Student: The target is a PIN domain-containing protein from Actinoplanes, possibly just one domain of it, and the binder is an 88-residue minibinder.

Target: MIQVRPHILDASALVELFSGHPRLMRLLDDADAGDRFVIVPTLAIAEAQAVLNARQSHWDRILGVRSLLTIDLSPHVAVEIGRLAAPRLARHPVRPPLAGPLMTAQVLHEAQMLNGVIVTRVPEPYDGHDVAVQTI

Starting binder: MSEFFRLLFKFYVDLRKNDLFDPEFLKLFRQLMQAAENGADKDDLDKAEEFAEKLYKKLKKSPKVSPELLEIARELLEFVKEEKEENQ

Where is the site?

Tutor: It spans the target's strand residues F37, L69 and I71, helical residues V77, E110, M113 and L114, and nearby loops. Every structure and effect here is computed, not measured. Each mutant is compared with the parent sequence, the best binder so far.

Student: Do V13I and E37R reduce the binder's hold on the target?

Tutor: Yes, the predicted hold is reduced. I13 adds target I71 to its contact with L69, but R37 gives up a hydrogen bond to target N115 and rests against Q3 instead. That lost bond may outweigh the extra packing.

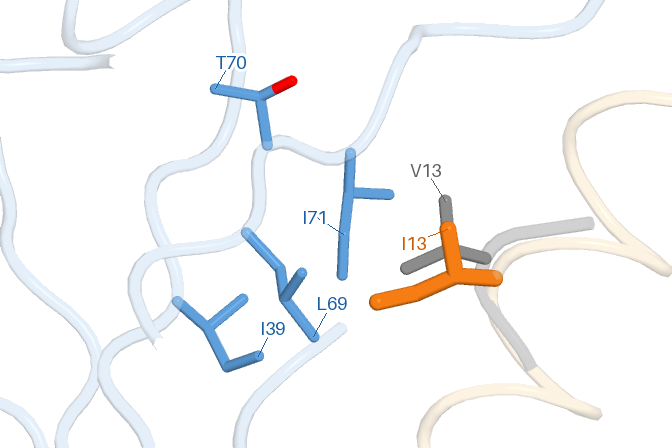
V13I beside target L69 and I71, with the old side chain gray, the new one orange and target residues blue. These views use one predicted model apiece and draw its polar contacts as dashes; the text goes by what most predictions agree on, which may be fewer bonds.

Student: Does the S2N, Y12A mutant retain less affinity?

Tutor: Yes, it is predicted to retain less, and cannot be placed confidently. Binder Y12 lies against target I71, M113 and L114 and hydrogen-bonds to E110, whereas S2 only grazes the target. Losing the ring is the likelier cause.

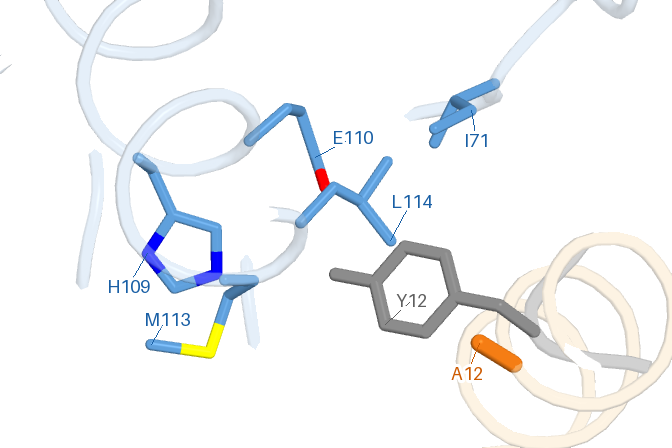
Y12A, overlaid on the parent's pose, near target I71, E110 and M113.

Student: Does the F21M, N38Q mutant bind more tightly?

Tutor: Yes, more tightly in the prediction, so it becomes the parent sequence. Flexible M21 keeps the ring's contacts with target H76 and V77, Q38 brushes target M1, and binder R30 gains a hydrogen bond to the target's M113 backbone. Neither substitution can be credited alone.

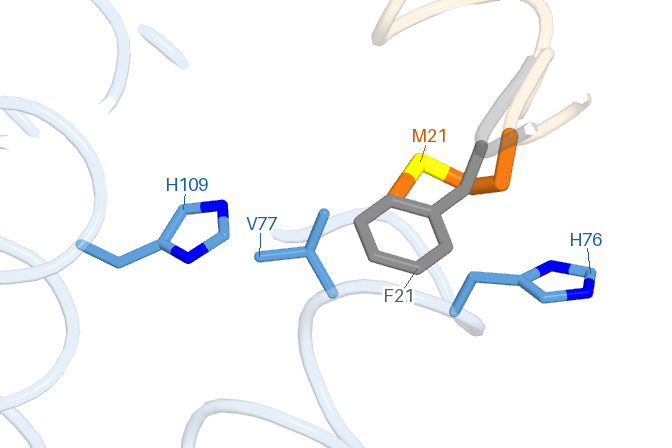
F21M beside target H76 and V77.

Student: If we make F9I and E37Q, do we lose affinity?

Tutor: Yes, predicted affinity falls. Binder F9 spans target P6, F37 and L114, while the smaller I9 reaches only F37. Q37 hydrogen-bonds to target N115, so the poorer filling of that hydrophobic patch is the more plausible explanation.

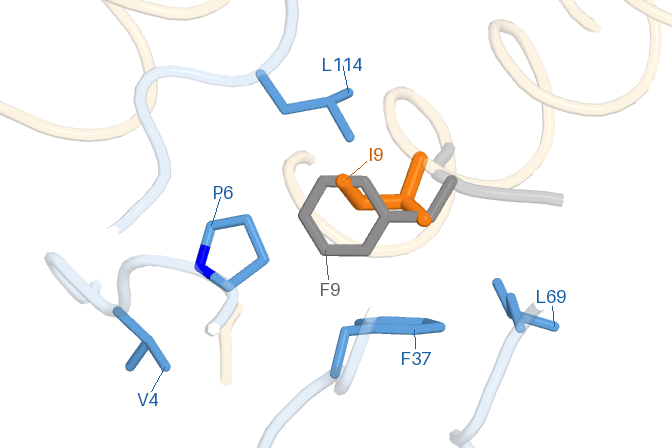
F9I among target P6, F37 and L114.

Student: Is the M1Y, E3L mutant predicted to bind more strongly?

Tutor: No, it appears to bind more weakly. Binder position 1 has no lasting contact either way. Uncharged L3 loses the salt bridge from E3 to target R66, which may account for the drop.

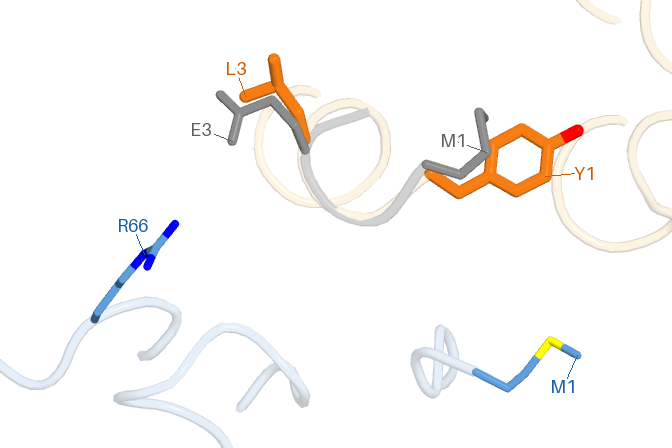
M1Y and E3L with target M1 and R66.

Student: Summarise the binding consequence of R6K with A36V.

Tutor: Reduced binding is predicted. K6 touches target F37 as R6 does, and V36 newly meets target M1. Elsewhere, binder F5 loses target F37 and binder D19 loses a hydrogen bond to target H76, though the contacts don't show why.

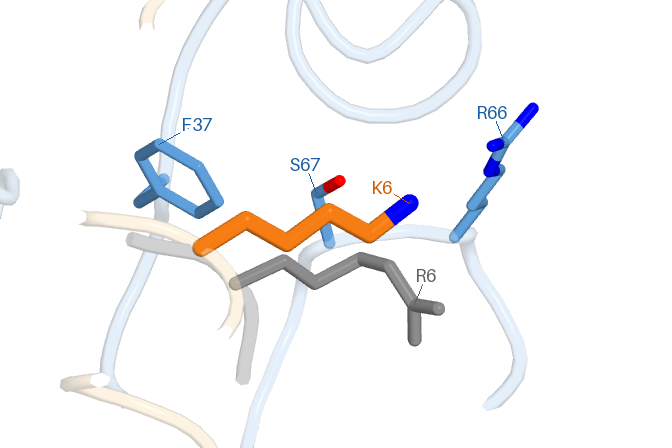
R6K near target F37 and R66.

Student: Do S2I and Y12L loosen the hold?

Tutor: Yes, the modelled hold is greatly reduced, and the binder's placement is uncertain. Leucine is hydrophobic, but lacks tyrosine's broad ring and the hydroxyl that can bond to target E110. Hydrophobicity alone seems insufficient, although S2I may contribute.

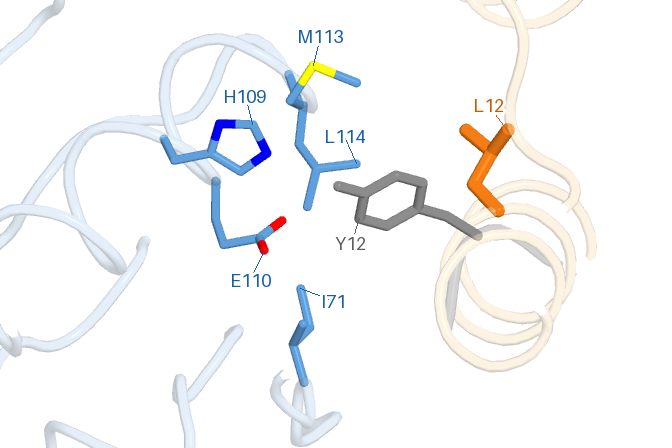
Y12L near target I71, E110, M113 and L114.

Student: Does the R16I, G39S mutant retain less affinity?

Tutor: No, predicted affinity is about the same, and the parent stays. Binder R16 forms a salt bridge with target E110 and a hydrogen bond to the D72 backbone. I16 instead packs against target I71 and D72, perhaps compensating. S39 makes no stable contact.

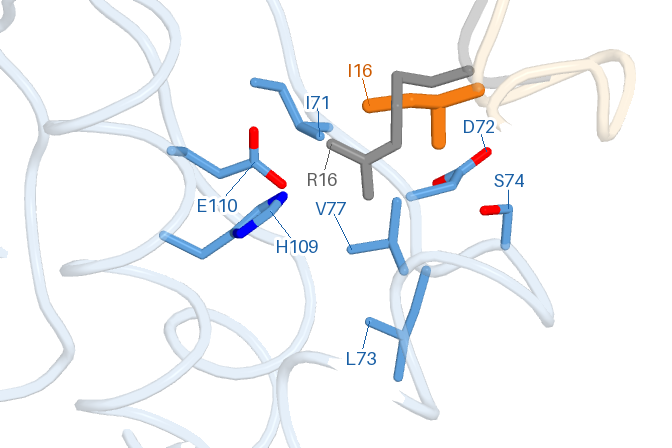
R16I near target I71, D72 and E110.

Student: Does the S2M, L26Q mutant bind more tightly?

Tutor: Yes, far more tightly by prediction, and it becomes the parent sequence. Where S2 hardly reaches the target, the longer M2 lies against target D35 and F37. Q26 settles onto target M113, which L26 only skims. Binder R16 also gains a hydrogen bond to target S74, and binder D22 meets target H76, while M21 loosens. Either substitution, or both, could be responsible.

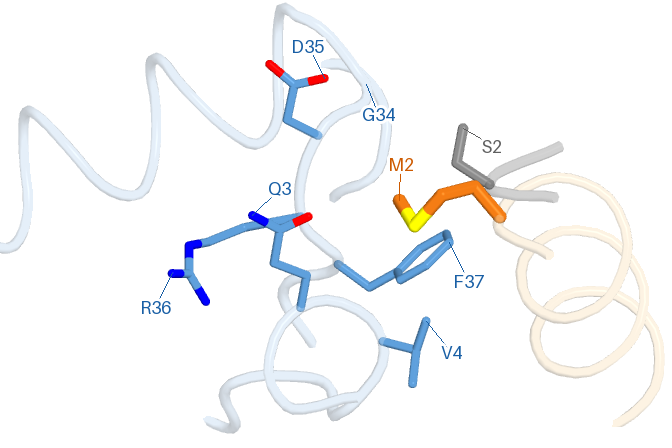
S2M beside target D35 and F37.

Student: If we make V13Q and M21A, do we lose affinity?

Tutor: Yes, computed affinity falls. Q13 keeps target L69 and adds I71 and a hydrogen bond to the T70 backbone, while A21 touches target H76. However, the binder's R16 bond to target S74 and D22 contact with H76 disappear, possibly offsetting those gains.

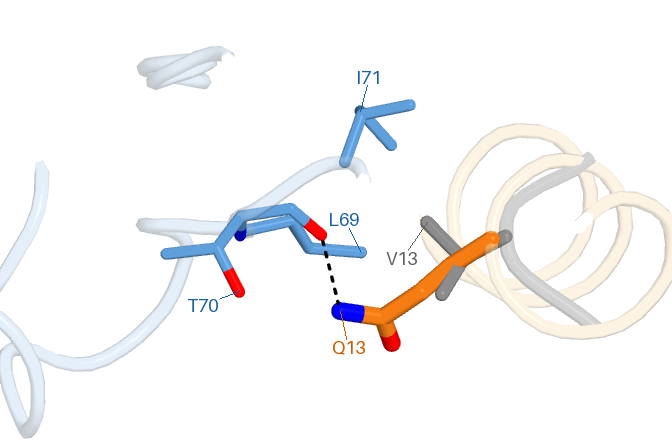
V13Q beside target L69, T70 and I71.

Student: Is the K10V, D19Y mutant predicted to bind more strongly?

Tutor: No, it appears to bind far more weakly. Binder D19 hydrogen-bonds to both the backbone and side chain of target H76. Bulky Y19 lies against target S74 and P75 without either bond, which is the likely cost. Binder position 10 just grazes target L69 either way.

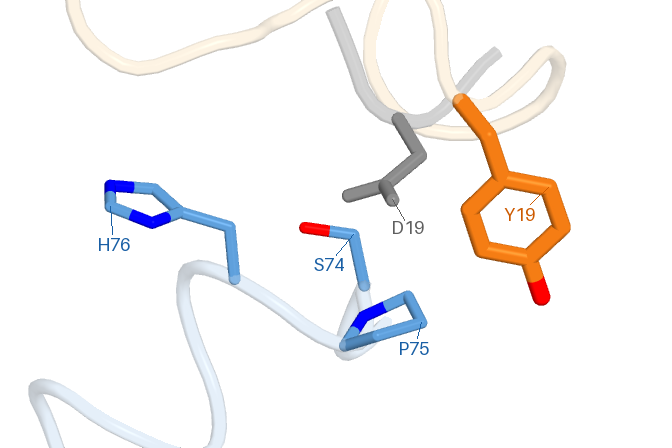
D19Y beside target S74, P75 and H76.

Student: Summarise the consequence of D19T with E37D.

Tutor: Greatly reduced binding is predicted. D37 preserves the hydrogen bond and packing with target N115, whereas T19 loses steady contact altogether. That again suggests the aspartate's grip on target H76 matters.

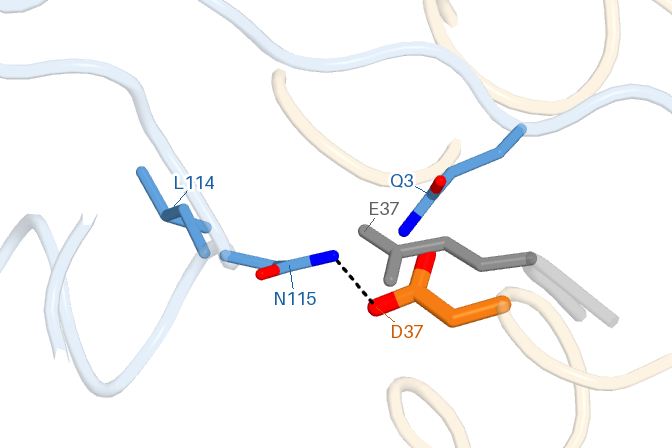
E37D near target L114 and N115.

Student: Do Y12E and Q26F reduce the hold?

Tutor: Yes, the predicted hold is much weaker, with no reliable placement. In the parent's arrangement, E12 would put a negative charge near target E110 and remove the ring from a hydrophobic surface. F26 replaces the glutamine against target M113 and may share the blame.

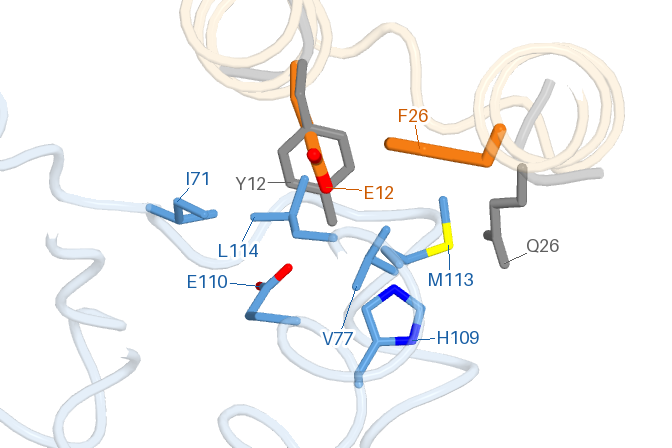
Y12E and Q26F, overlaid on the parent's pose, near target E110 and M113.

Student: Does the R6I, M21G mutant retain less affinity?

Tutor: Yes, far less in the prediction. I6 still touches target F37, but loses arginine's hydrogen bond to the target's G34 backbone. G21, like M21, is only marginally in contact, though glycine might loosen the loop carrying binder D19, which loses its packing on target H76.

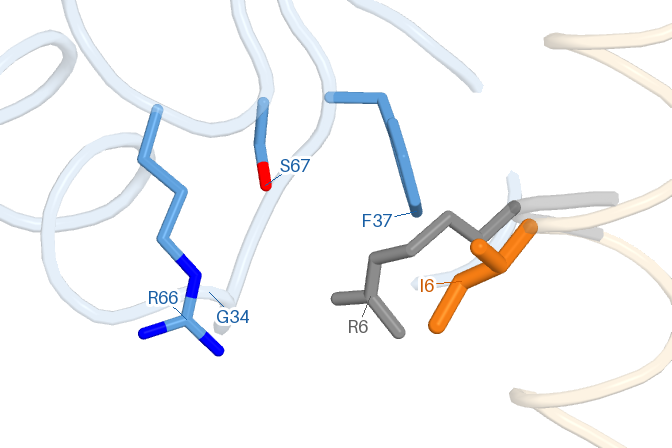
R6I near target G34, F37 and R66.

Student: Does the R30N, E37A mutant bind more tightly?

Tutor: No, it is predicted to bind far less tightly. The shorter N30 scarcely reaches target M113, and A37 cannot make the side-chain hydrogen bond to target N115. Binder Y12 also loses its contact with target M113 and its bond to E110, suggesting a wider disturbance.

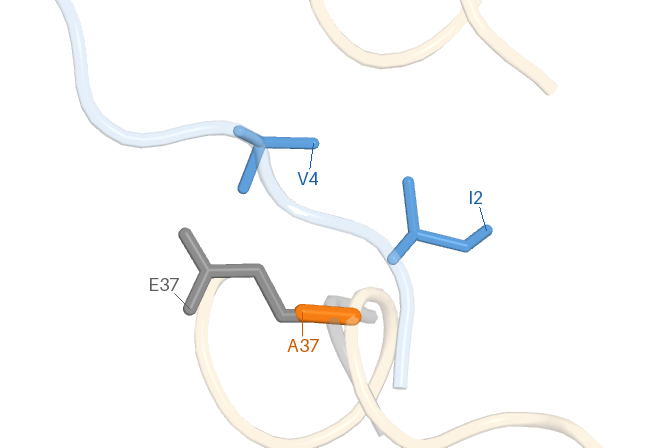
E37A near target I2 and V4, with the old binder overlaid on the new pose.

Student: If we make R6D and Q26M, do we lose affinity?

Tutor: Yes, predicted affinity falls sharply. D6 removes the like-charge pairing with target R66 and still touches F37, but the hydrogen bond to the target's G34 backbone is gone. M26 stays against target M113. Arginine's reach and bonding may be worth more than the repulsion costs.

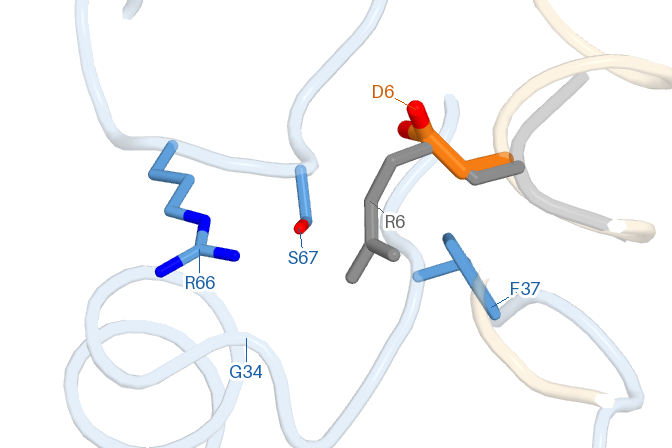
R6D near target G34, F37 and R66.

Student: Is the R30N, E37P mutant predicted to bind more strongly?

Tutor: No, it appears far weaker. P37 trades target N115 for V4, and proline may strain the binder's second helix. N30 again largely lets go of target M113, and binder Y12 loses the same contacts. Since both mutants with this pattern carry R30N and lose E37, the causes cannot be separated.

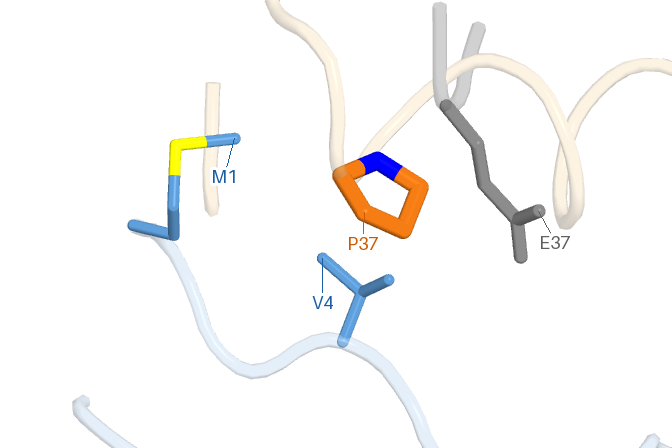
E37P near target M1 and V4, with the old binder overlaid on the new pose.

Student: Summarise the consequence of M2K with D19F.

Tutor: Much weaker binding is expected. K2 gains a salt bridge with target D35 and touches I2, but leaves F37. F19 rests on target H76 without the aspartate's hydrogen bonds. The new charge pair apparently cannot make up for these losses.

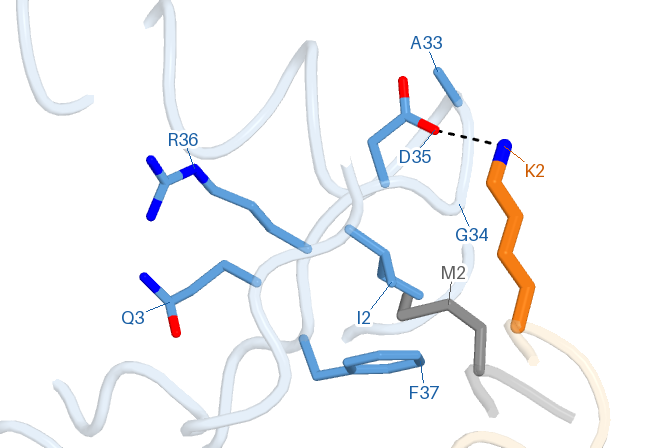
M2K near target I2, D35 and F37.

Student: Do M2F and D22Q reduce the hold?

Tutor: No, the predicted hold is essentially unaffected, so the parent stays. F2 keeps target D35 and F37 and spreads onto I2, G34 and R36, while Q22 touches target H76 as D22 does. The broader contact brings no evident gain.

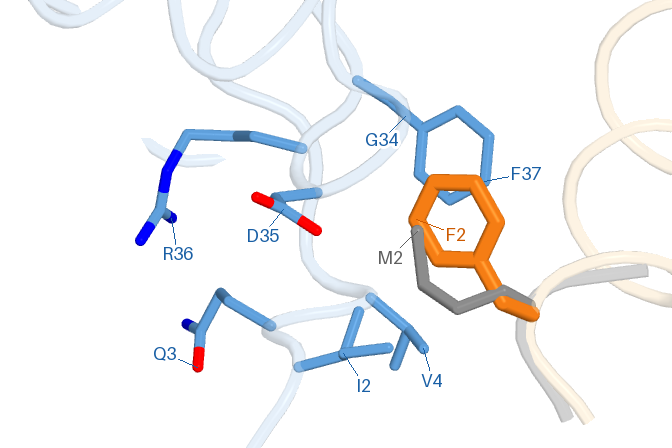
M2F beside target I2 and G34 through F37.

Student: Which design is best overall?

Tutor: The one carrying F21M and N38Q, followed by S2M and L26Q. It is predicted to bind far better than the starting binder, with a confidently modelled interface.

Final binder: MMEFFRLLFKFYVDLRKNDLMDPEFQKLFRQLMQAAEQGADKDDLDKAEEFAEKLYKKLKKSPKVSPELLEIARELLEFVKEEKEENQ

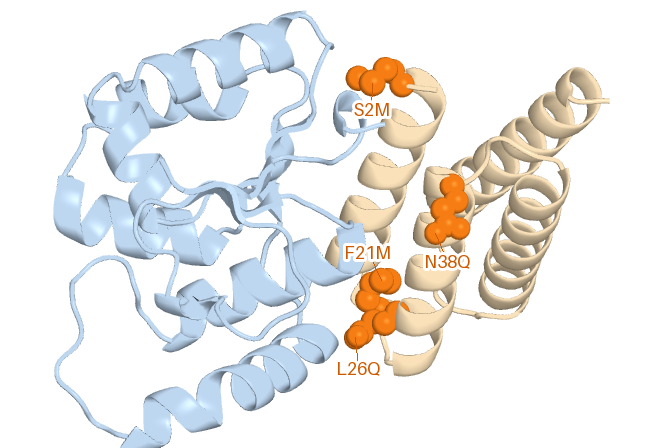
The final complex, target pale blue and binder pale orange, with side chains that differ from the start as orange spheres.

Student: What does this target want from a binder?

Tutor: The predictions favor a hydrophobic face with a few well-placed polar groups, though paired substitutions make each assignment an inference. On the binder's first helix, they favor methionine or phenylalanine at 2 against target F37, aromatic F9 across target P6, F37 and L114, and Y12 covering target I71, M113 and L114 while bonding to E110. Binder F5, F29 and M33 extend that packing, but none is varied here.

Around it, they favor binder R6 reaching the target's G34 backbone, D19 bonding to target H76, Q26 and R30 lying against target M113, and a hydrogen-bonding side chain such as E37 facing target N115. Binder position 16 seems to accept arginine or isoleucine, and 22 aspartate or glutamine.

They disfavor replacing binder Y12, D19 or R6, shrinking F9, removing the charge of E3, or shortening R30 while giving up the bond to target N115. Added contacts elsewhere do not appear to repay those losses.